Target, a DUF3227 domain-containing protein from Nitrososphaerota: MTISQENKKFIDSLIHYYISEAESYKQIAEEFIPEVKSEVDTAFGIIVGSIYSEFIRTYQNQKISVNVEDVQEFYNMIKDRAPLIKKAILGEKVLNSENNDEKKDSEKSDLDPENNDGFRIKSTL

Starting design, a 65-residue minibinder: MSKKLIRAMLDATQKITEAVENGDEDKVLDIIEEFIKDNGDEGSPDFLFFFFYFQYLSLLKQKRQ

A model of the two together, with the target as the first chain:
């Protein structure tokens, strides 16, 4: 079984929404210092947990049972976008301090993950 | 992700859902801590804790609407 195209579109829209709000979730994560060791992992957990909760609720509303194959597919969708999510948590703050508010197509498309690119993104090693 | 880990995640989510439905919210933290103890080598403890904790908060908000 696989996630429906309608539900994939919904999950993708949630990912984009949380990317646009990532700084707020970093601020929430900062409130748990020093109990947490990584603000990025904490904010990432909050975001993914929130998306996963909506994914599960969508299945409940459609009266579909959650299954292992669809959860695997959900995780793969998150994993494919994890660099973007983590950059939004970290890199958007730096870019905002340097740039004007021209958000149309003015930035270089190169996100700059090098400072933090090794952090857990490829940790399935 | 291994199928074993995914099944453990589904089991933990089900237990959290049942705890919220039964009003046994203190058990939610126990469920999360046990999952991390049993499966913490598969990911960051900070990620795992907040992954489940925000599922719990979302369920709680929905129940109280």
């Amino acid at each position: 079984m696989t996630i429906s195209q309608e539900n994939k579109k919904f999950i993708d829209s949630l990912i984009h929404y949380y990317i646009s709000e990532a700084e707020s979730y970093k601020q929430i994560a900062e409130e748990f210092i020093p109990e947490v060791k990584s603000e990025v992992d904490t904010a990432f957990g909050i975001i993914v947990g929130s998306i996963y909760s909506e994914f599960i609720r969508t299945y409940q509303n459609q009266k579909i049972s959650v299954n292992v194959e669809d959860v695997q597919e959900f995780y793969n969708m998150i994993k494919d976008r994890a660099p973007l999510i983590k950059k939004a948590i970290l890199g958007e703050k730096v870019l905002n301090s340097e740039n004007n508010d021209e958000k149309k197509d003015s930035e270089k498309s190169d996100l700059d993950p090098e400072n933090n690119d090794g952090f857990r993104i490829k940790s399935t090693l | 992700m291994s199928k074993k880990l995914i099944r453990a995640m589904l089991d933990a989510t089900q237990k959290i859902t049942e705890a919220v439905e039964n009003g046994d919210e203190d058990k939610v933290l126990d469920i999360i801590e046990e999952f991390i103890k049993d499966n913490g080598d598969e990911g960051s403890p900070d990620f795992l804790f907040f992954f489940f904790y925000f599922q719990y908060l979302s369920l709680l908000k929905q129940k109280r609407q």

The site was largely helical and nonpolar. The binder's third helix laid F47, F50, F51 and F54 over a target surface around G45, I46, V48 and G49, where the glycines left room for large side chains. At one edge, binder S44 and D46 met target D41, and D46 also reached the loop from V36 to S38. The binder's first helix rested against target V66, V68, V71, Q72 and Y75. All structures and outcomes described here were computed, not measured.

Binding was evaluated for G43->I, which was predicted to help relative to the starting design. Neither residue at this binder loop position made a steady target contact, although binder M9 gained one with target Y75. Isoleucine may have stiffened the loop before the third helix, but its own contacts did not explain the gain. The mutant became the running best.

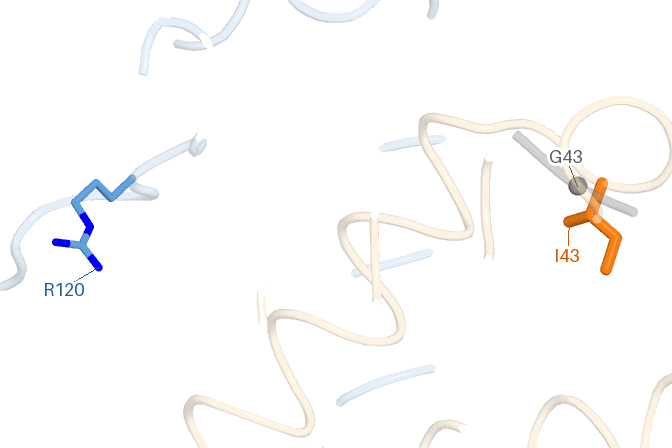
G43->I near target R120, with the old side chain gray, the new one orange and the target residue blue. Each close-up shows one of several predicted models, with close polar atoms joined by dashes; a bond that most other predictions lack is treated as absent in the text.

Introduced together into the running best, F50->L, F51->V and Q55->K produced a large loss in predicted binding. In the third helix, F50 had covered target F32, V36, T42, G45 and I46, F51 had covered V48, G49, Y52 and Y75, and Q55 had leaned on Y52. The mutant could not be placed reliably and was dropped. Removing two broad rings was a plausible cause, though the lysine could have contributed.

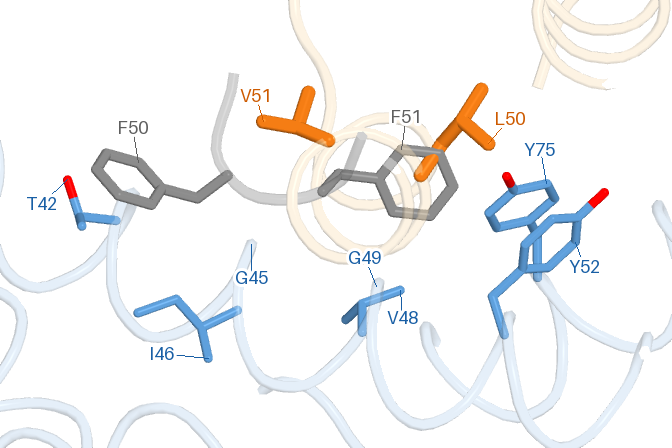
F50->L and F51->V laid onto the earlier pose, near target I46, V48 and Y52.

The verdict on F54->W with Q62->R was a predicted benefit. Both lay in the third helix, where W54 kept the phenylalanine's contact with target I46 but not with F119. R62 lay against target R57, as the glutamine had, now bringing like charges together. The binder shifted, and these contacts offered no clear reason for the gain. Both substitutions were carried forward, their separate effects unknown.

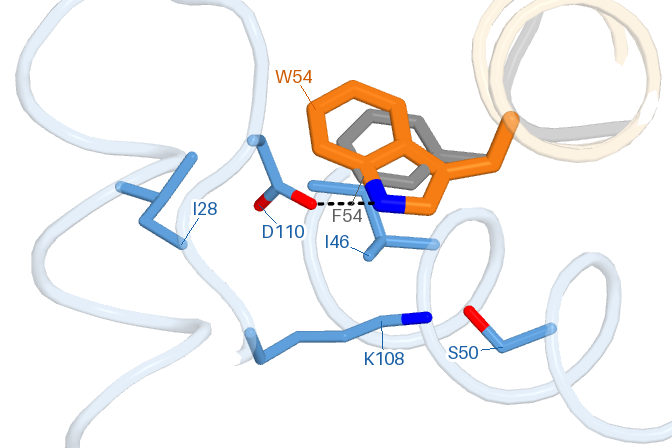
F54->W with the old binder laid onto the new pose, near target I28, I46 and S50.

Adding I6->W was expected to make binding weaker. From the first helix, isoleucine had fitted against target V68, V71 and Q72. Tryptophan kept V71 and reached Y75, but gave up V68 and Q72 as the binder moved. The indole was probably too bulky for the original fit, and I6 stayed.

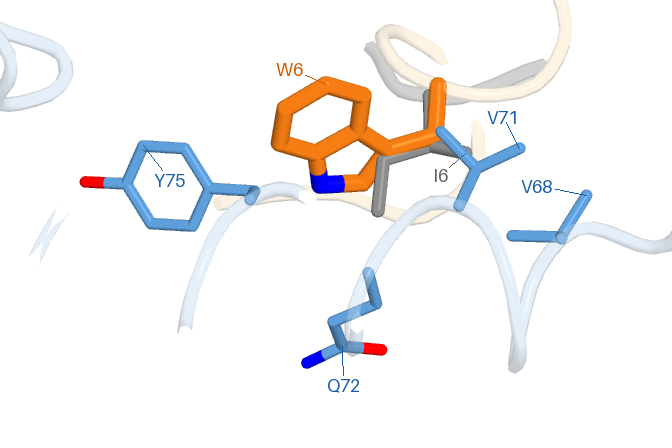
I6->W beside target V68, V71, Q72 and Y75.

When I6->A with F50->N was set against the running best, the predicted advantage went to the running best. A6 touched only target V71. N50 still met target T42, G45 and I46 but lost F32 and V36, and the pose changed. Both substitutions removed nonpolar surface, so either could have been responsible, and neither was kept.

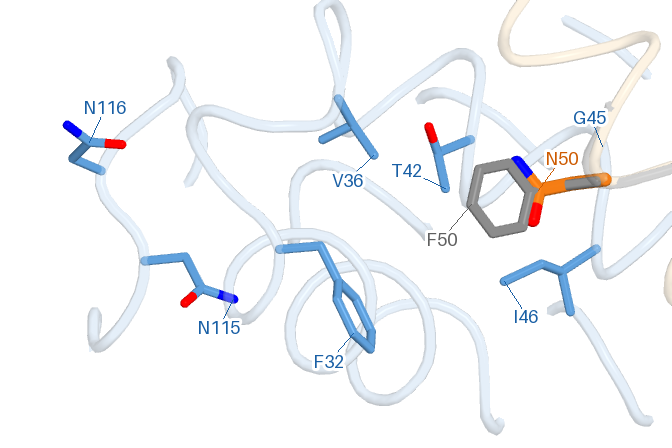
F50->N among target F32, V36, T42, G45 and I46.

The mutant carrying T13->L, F47->I and Y53->T looked like a long step backward in the prediction. Binder position 13 touched target Y52 before and after, while position 53 had no steady partner in either form. F47 had lain across target F44, G45 and V48, whereas I47 met D41 and F44, suggesting that a branched chain could not cover the glycine as a flat ring did. In the shifted pose, binder Q55 gained hydrogen bonds to target S53 and the G49 backbone, but binder S44 and R62 lost packing. All three substitutions were discarded.

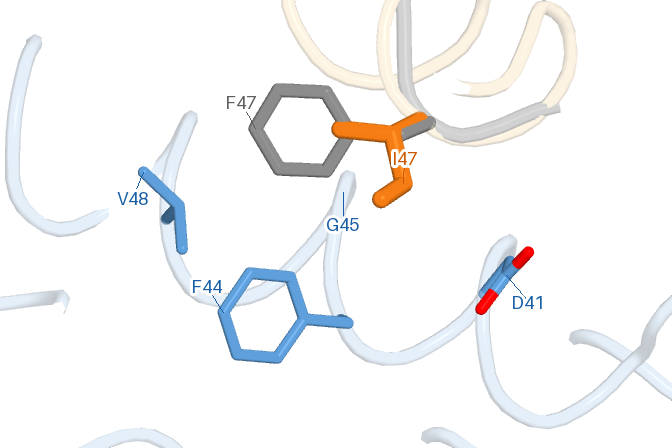
F47->I beside target D41, F44, G45 and V48.

Evaluated together, F47->Q, F49->L and F50->L severely hurt predicted binding. The rings at binder positions 47 and 50 had flanked target G45, while F49 had touched target I121. No dependable bound arrangement emerged, and the mutant was set aside. The loss of aromatic surface probably mattered, but could not be assigned to any one ring.

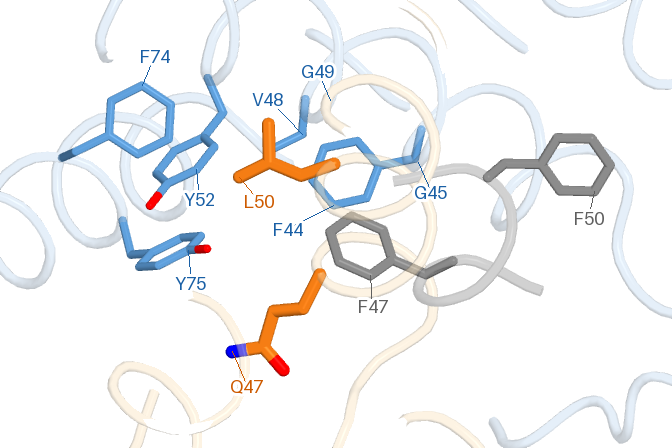
F50->L and F47->Q laid onto the earlier pose, near target F44, G45, V48 and Y52.

Placed in the running best, G40->I and F47->D brought a steep loss in computed binding. G40, in the binder's second helix, had made no lasting target contact, and the mutant's position on the target was uncertain. Aspartate in place of F47 would have had to shed water against target F44, G45 and V48 without a countercharge, a likely penalty. Neither substitution was retained.

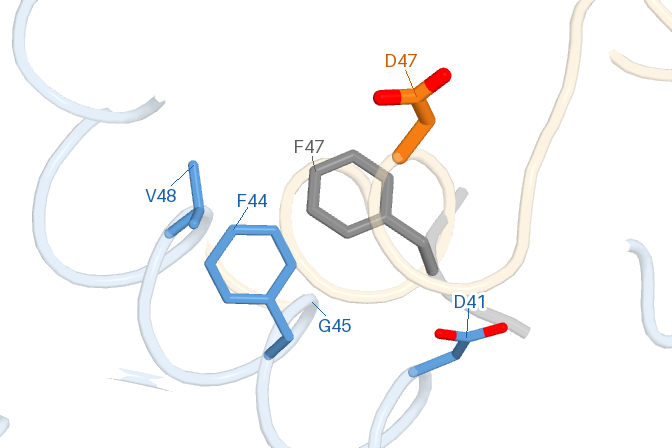
F47->D laid onto the earlier pose, beside target D41, F44, G45 and V48.

The combination of Q14->L, Y56->F and S58->L was judged beneficial to predicted binding. Binder positions 14 and 56 had no steady target partners before or after. In the third helix, S58 had only grazed target S53, whereas L58 settled against S50. As the pose adjusted, binder I6 gained target Y75 and binder L10 lost target V71. Added packing or leucine's preference for helices might have helped, but no substitution was tested alone. All three entered the running best.

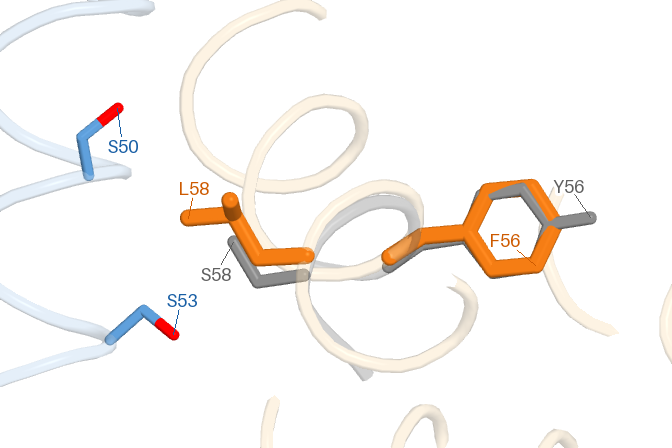
S58->L and Y56->F with target S50 and S53.

With D46->L added, binding was expected to be much weaker. At the start of the third helix, aspartate had touched target V36 and D41 and formed hydrogen bonds to the backbone of K37 and S38. Leucine touched V36 and S38, but its side chain could form no such bonds, and binder S44 also lost its packing against target D41. The target loop apparently needed a polar partner, and D46 was kept.

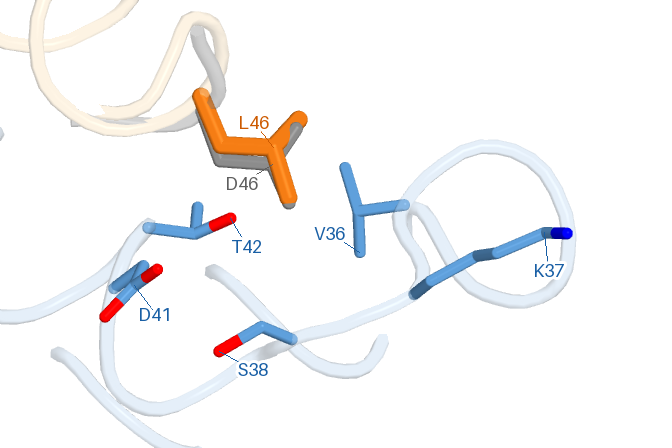
D46->L beside target V36, K37, S38, D41 and T42.

K3->R against the running best was a predicted tie. Near the start of the first helix, arginine preserved the lysine's contact with target V68 and added a salt bridge to E69 in a shifted pose. Ion pairs at an interface rim often gain little over hydration, which may explain the result. K3 remained.

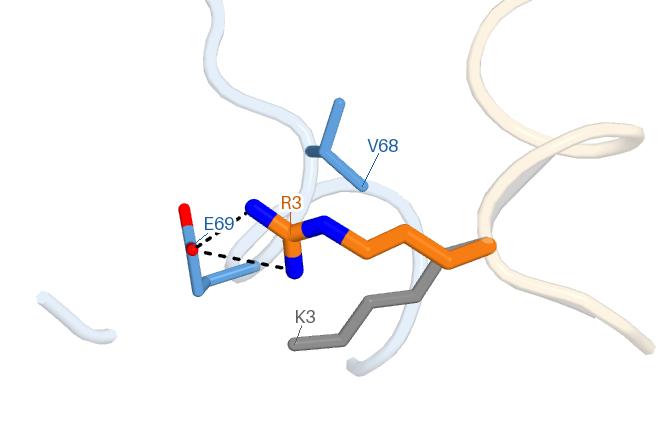
K3->R with the old binder laid onto the new pose, beside target V68 and E69.

As modelled, the mutant with F47->V, W54->I and R62->D looked like a major setback. The binder moved, and V47, like isoleucine earlier, met only target D41 and F44, losing G45, V48 and F119. I54 kept target I46 and added G49. In the running best, R62 by now had a hydrogen bond to target S53 and a salt bridge to E54, which D62 exchanged for a salt bridge to R57. Relieving the like-charge pairing evidently did not offset the combined losses, and the mutant was rejected.

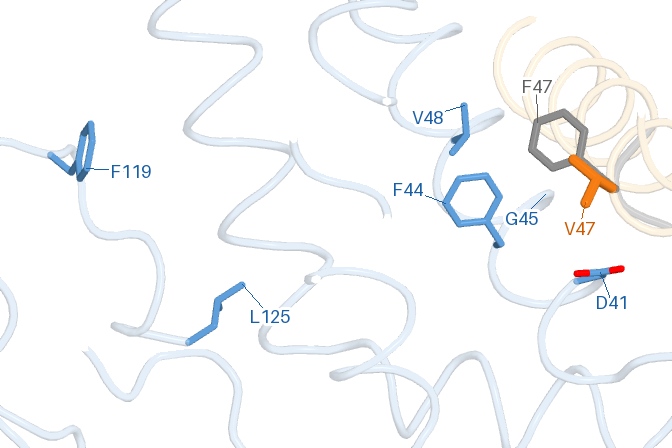
F47->V among target D41, F44, G45, V48 and F119.

Binding was computed for E42->T, which neither helped nor hurt appreciably. The glutamate, at the end of the binder's second helix, had merely brushed target I121, K122 and S123, and threonine found no steady partner. Those marginal contacts seemed to contribute little, and the running best was unchanged.

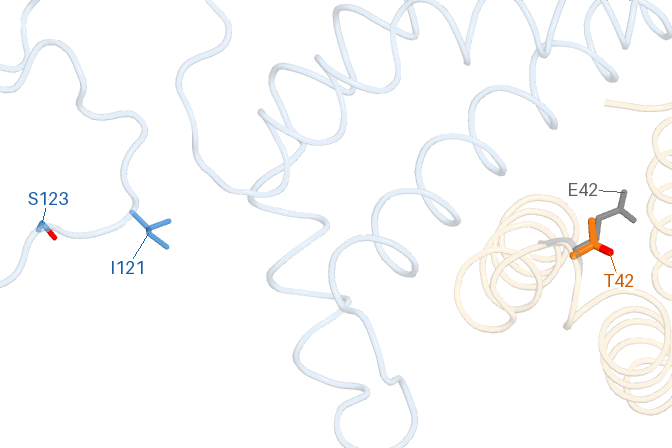
E42->T near target I121 and S123.

Introducing S44->W, F47->Q and Q55->Y produced a large predicted loss. Binder S44 had hydrogen-bonded to target D41, F47 had covered the patch around target G45, and Q55 had rested on target G49 and Y52. The mutant had no reliable pose from which to read new contacts. A lost hydrogen bond, a missing ring and crowding were all possible causes, and none of the substitutions went forward.

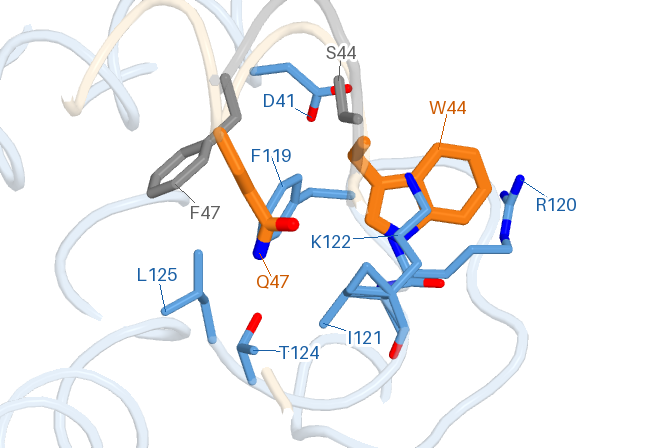
F47->Q and S44->W laid onto the earlier pose, near target D41, F119 and I121.

For E42->F with F50->D, the computed verdict was strongly detrimental. F42 made no steady target contact. D50 lay against target T42, G45 and I46 but, like asparagine before it, failed to reach F32 and V36, while binder Q55 gained target S53. Since position 42 had tolerated threonine, the short, charged residue at 50 was the likelier cause, though it was not isolated. The pair was dropped.

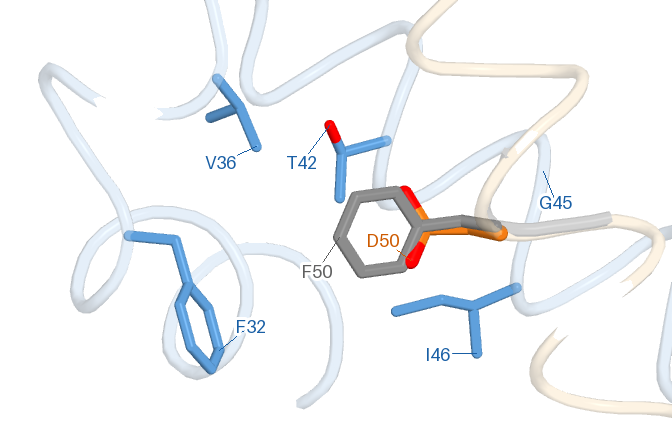
F50->D among target F32, V36, T42, G45 and I46.

Adding I6->L was expected to leave binding about the same. Leucine held target V71, Q72 and Y75 but lost V68, while binder L10 regained target V71. The position appeared to accept an aliphatic side chain of similar size more readily than tryptophan, and I6 was retained.

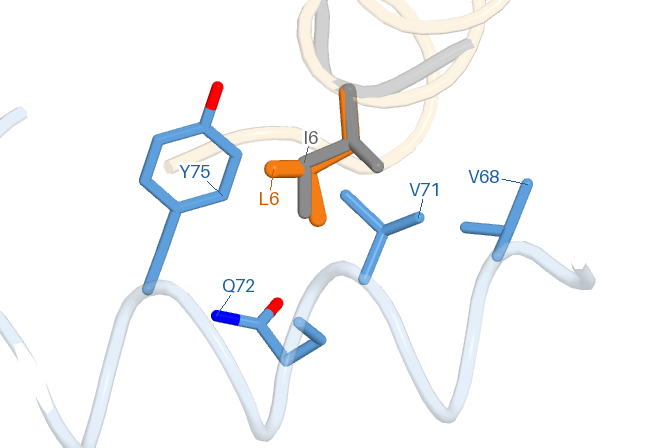
I6->L beside target V68, V71, Q72 and Y75.

The best design overall carried G43->I, F54->W, Q62->R, Q14->L, Y56->F and S58->L. It was predicted to bind far better than the starting design, with a confidently modelled interface.

Final design: MSKKLIRAMLDATLKITEAVENGDEDKVLDIIEEFIKDNGDEISPDFLFFFFYWQFLLLLKRKRQ

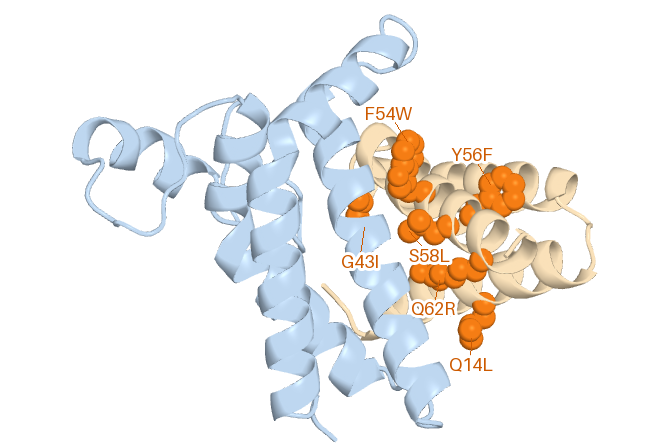
The final complex, with the target pale blue, the binder pale orange and the side chains that differ from the start as orange spheres.

The predictions favored a binder that kept an aromatic face on its third helix: F47 over target F44, G45 and V48, F50 reaching target F32 and V36, and F51 against target V48, G49 and Y52. Every mutant that replaced one of these rings with an aliphatic, polar or charged residue fared worse, although each also carried other substitutions. The clearest single-position evidence supported binder D46, whose hydrogen bonds to the backbone of target K37 and S38 leucine could not replace. On the first helix, position 6 suited a medium aliphatic residue, isoleucine or leucine, against target V71 and Q72.

The predicted gains came from around this core: isoleucine at binder loop position 43, W54 together with R62, and L58 together with L14 and F56. An extra salt bridge from binder position 3 brought no clear benefit. The changes to avoid were trading away the central rings, making position 46 nonpolar and placing a bulky ring at position 6.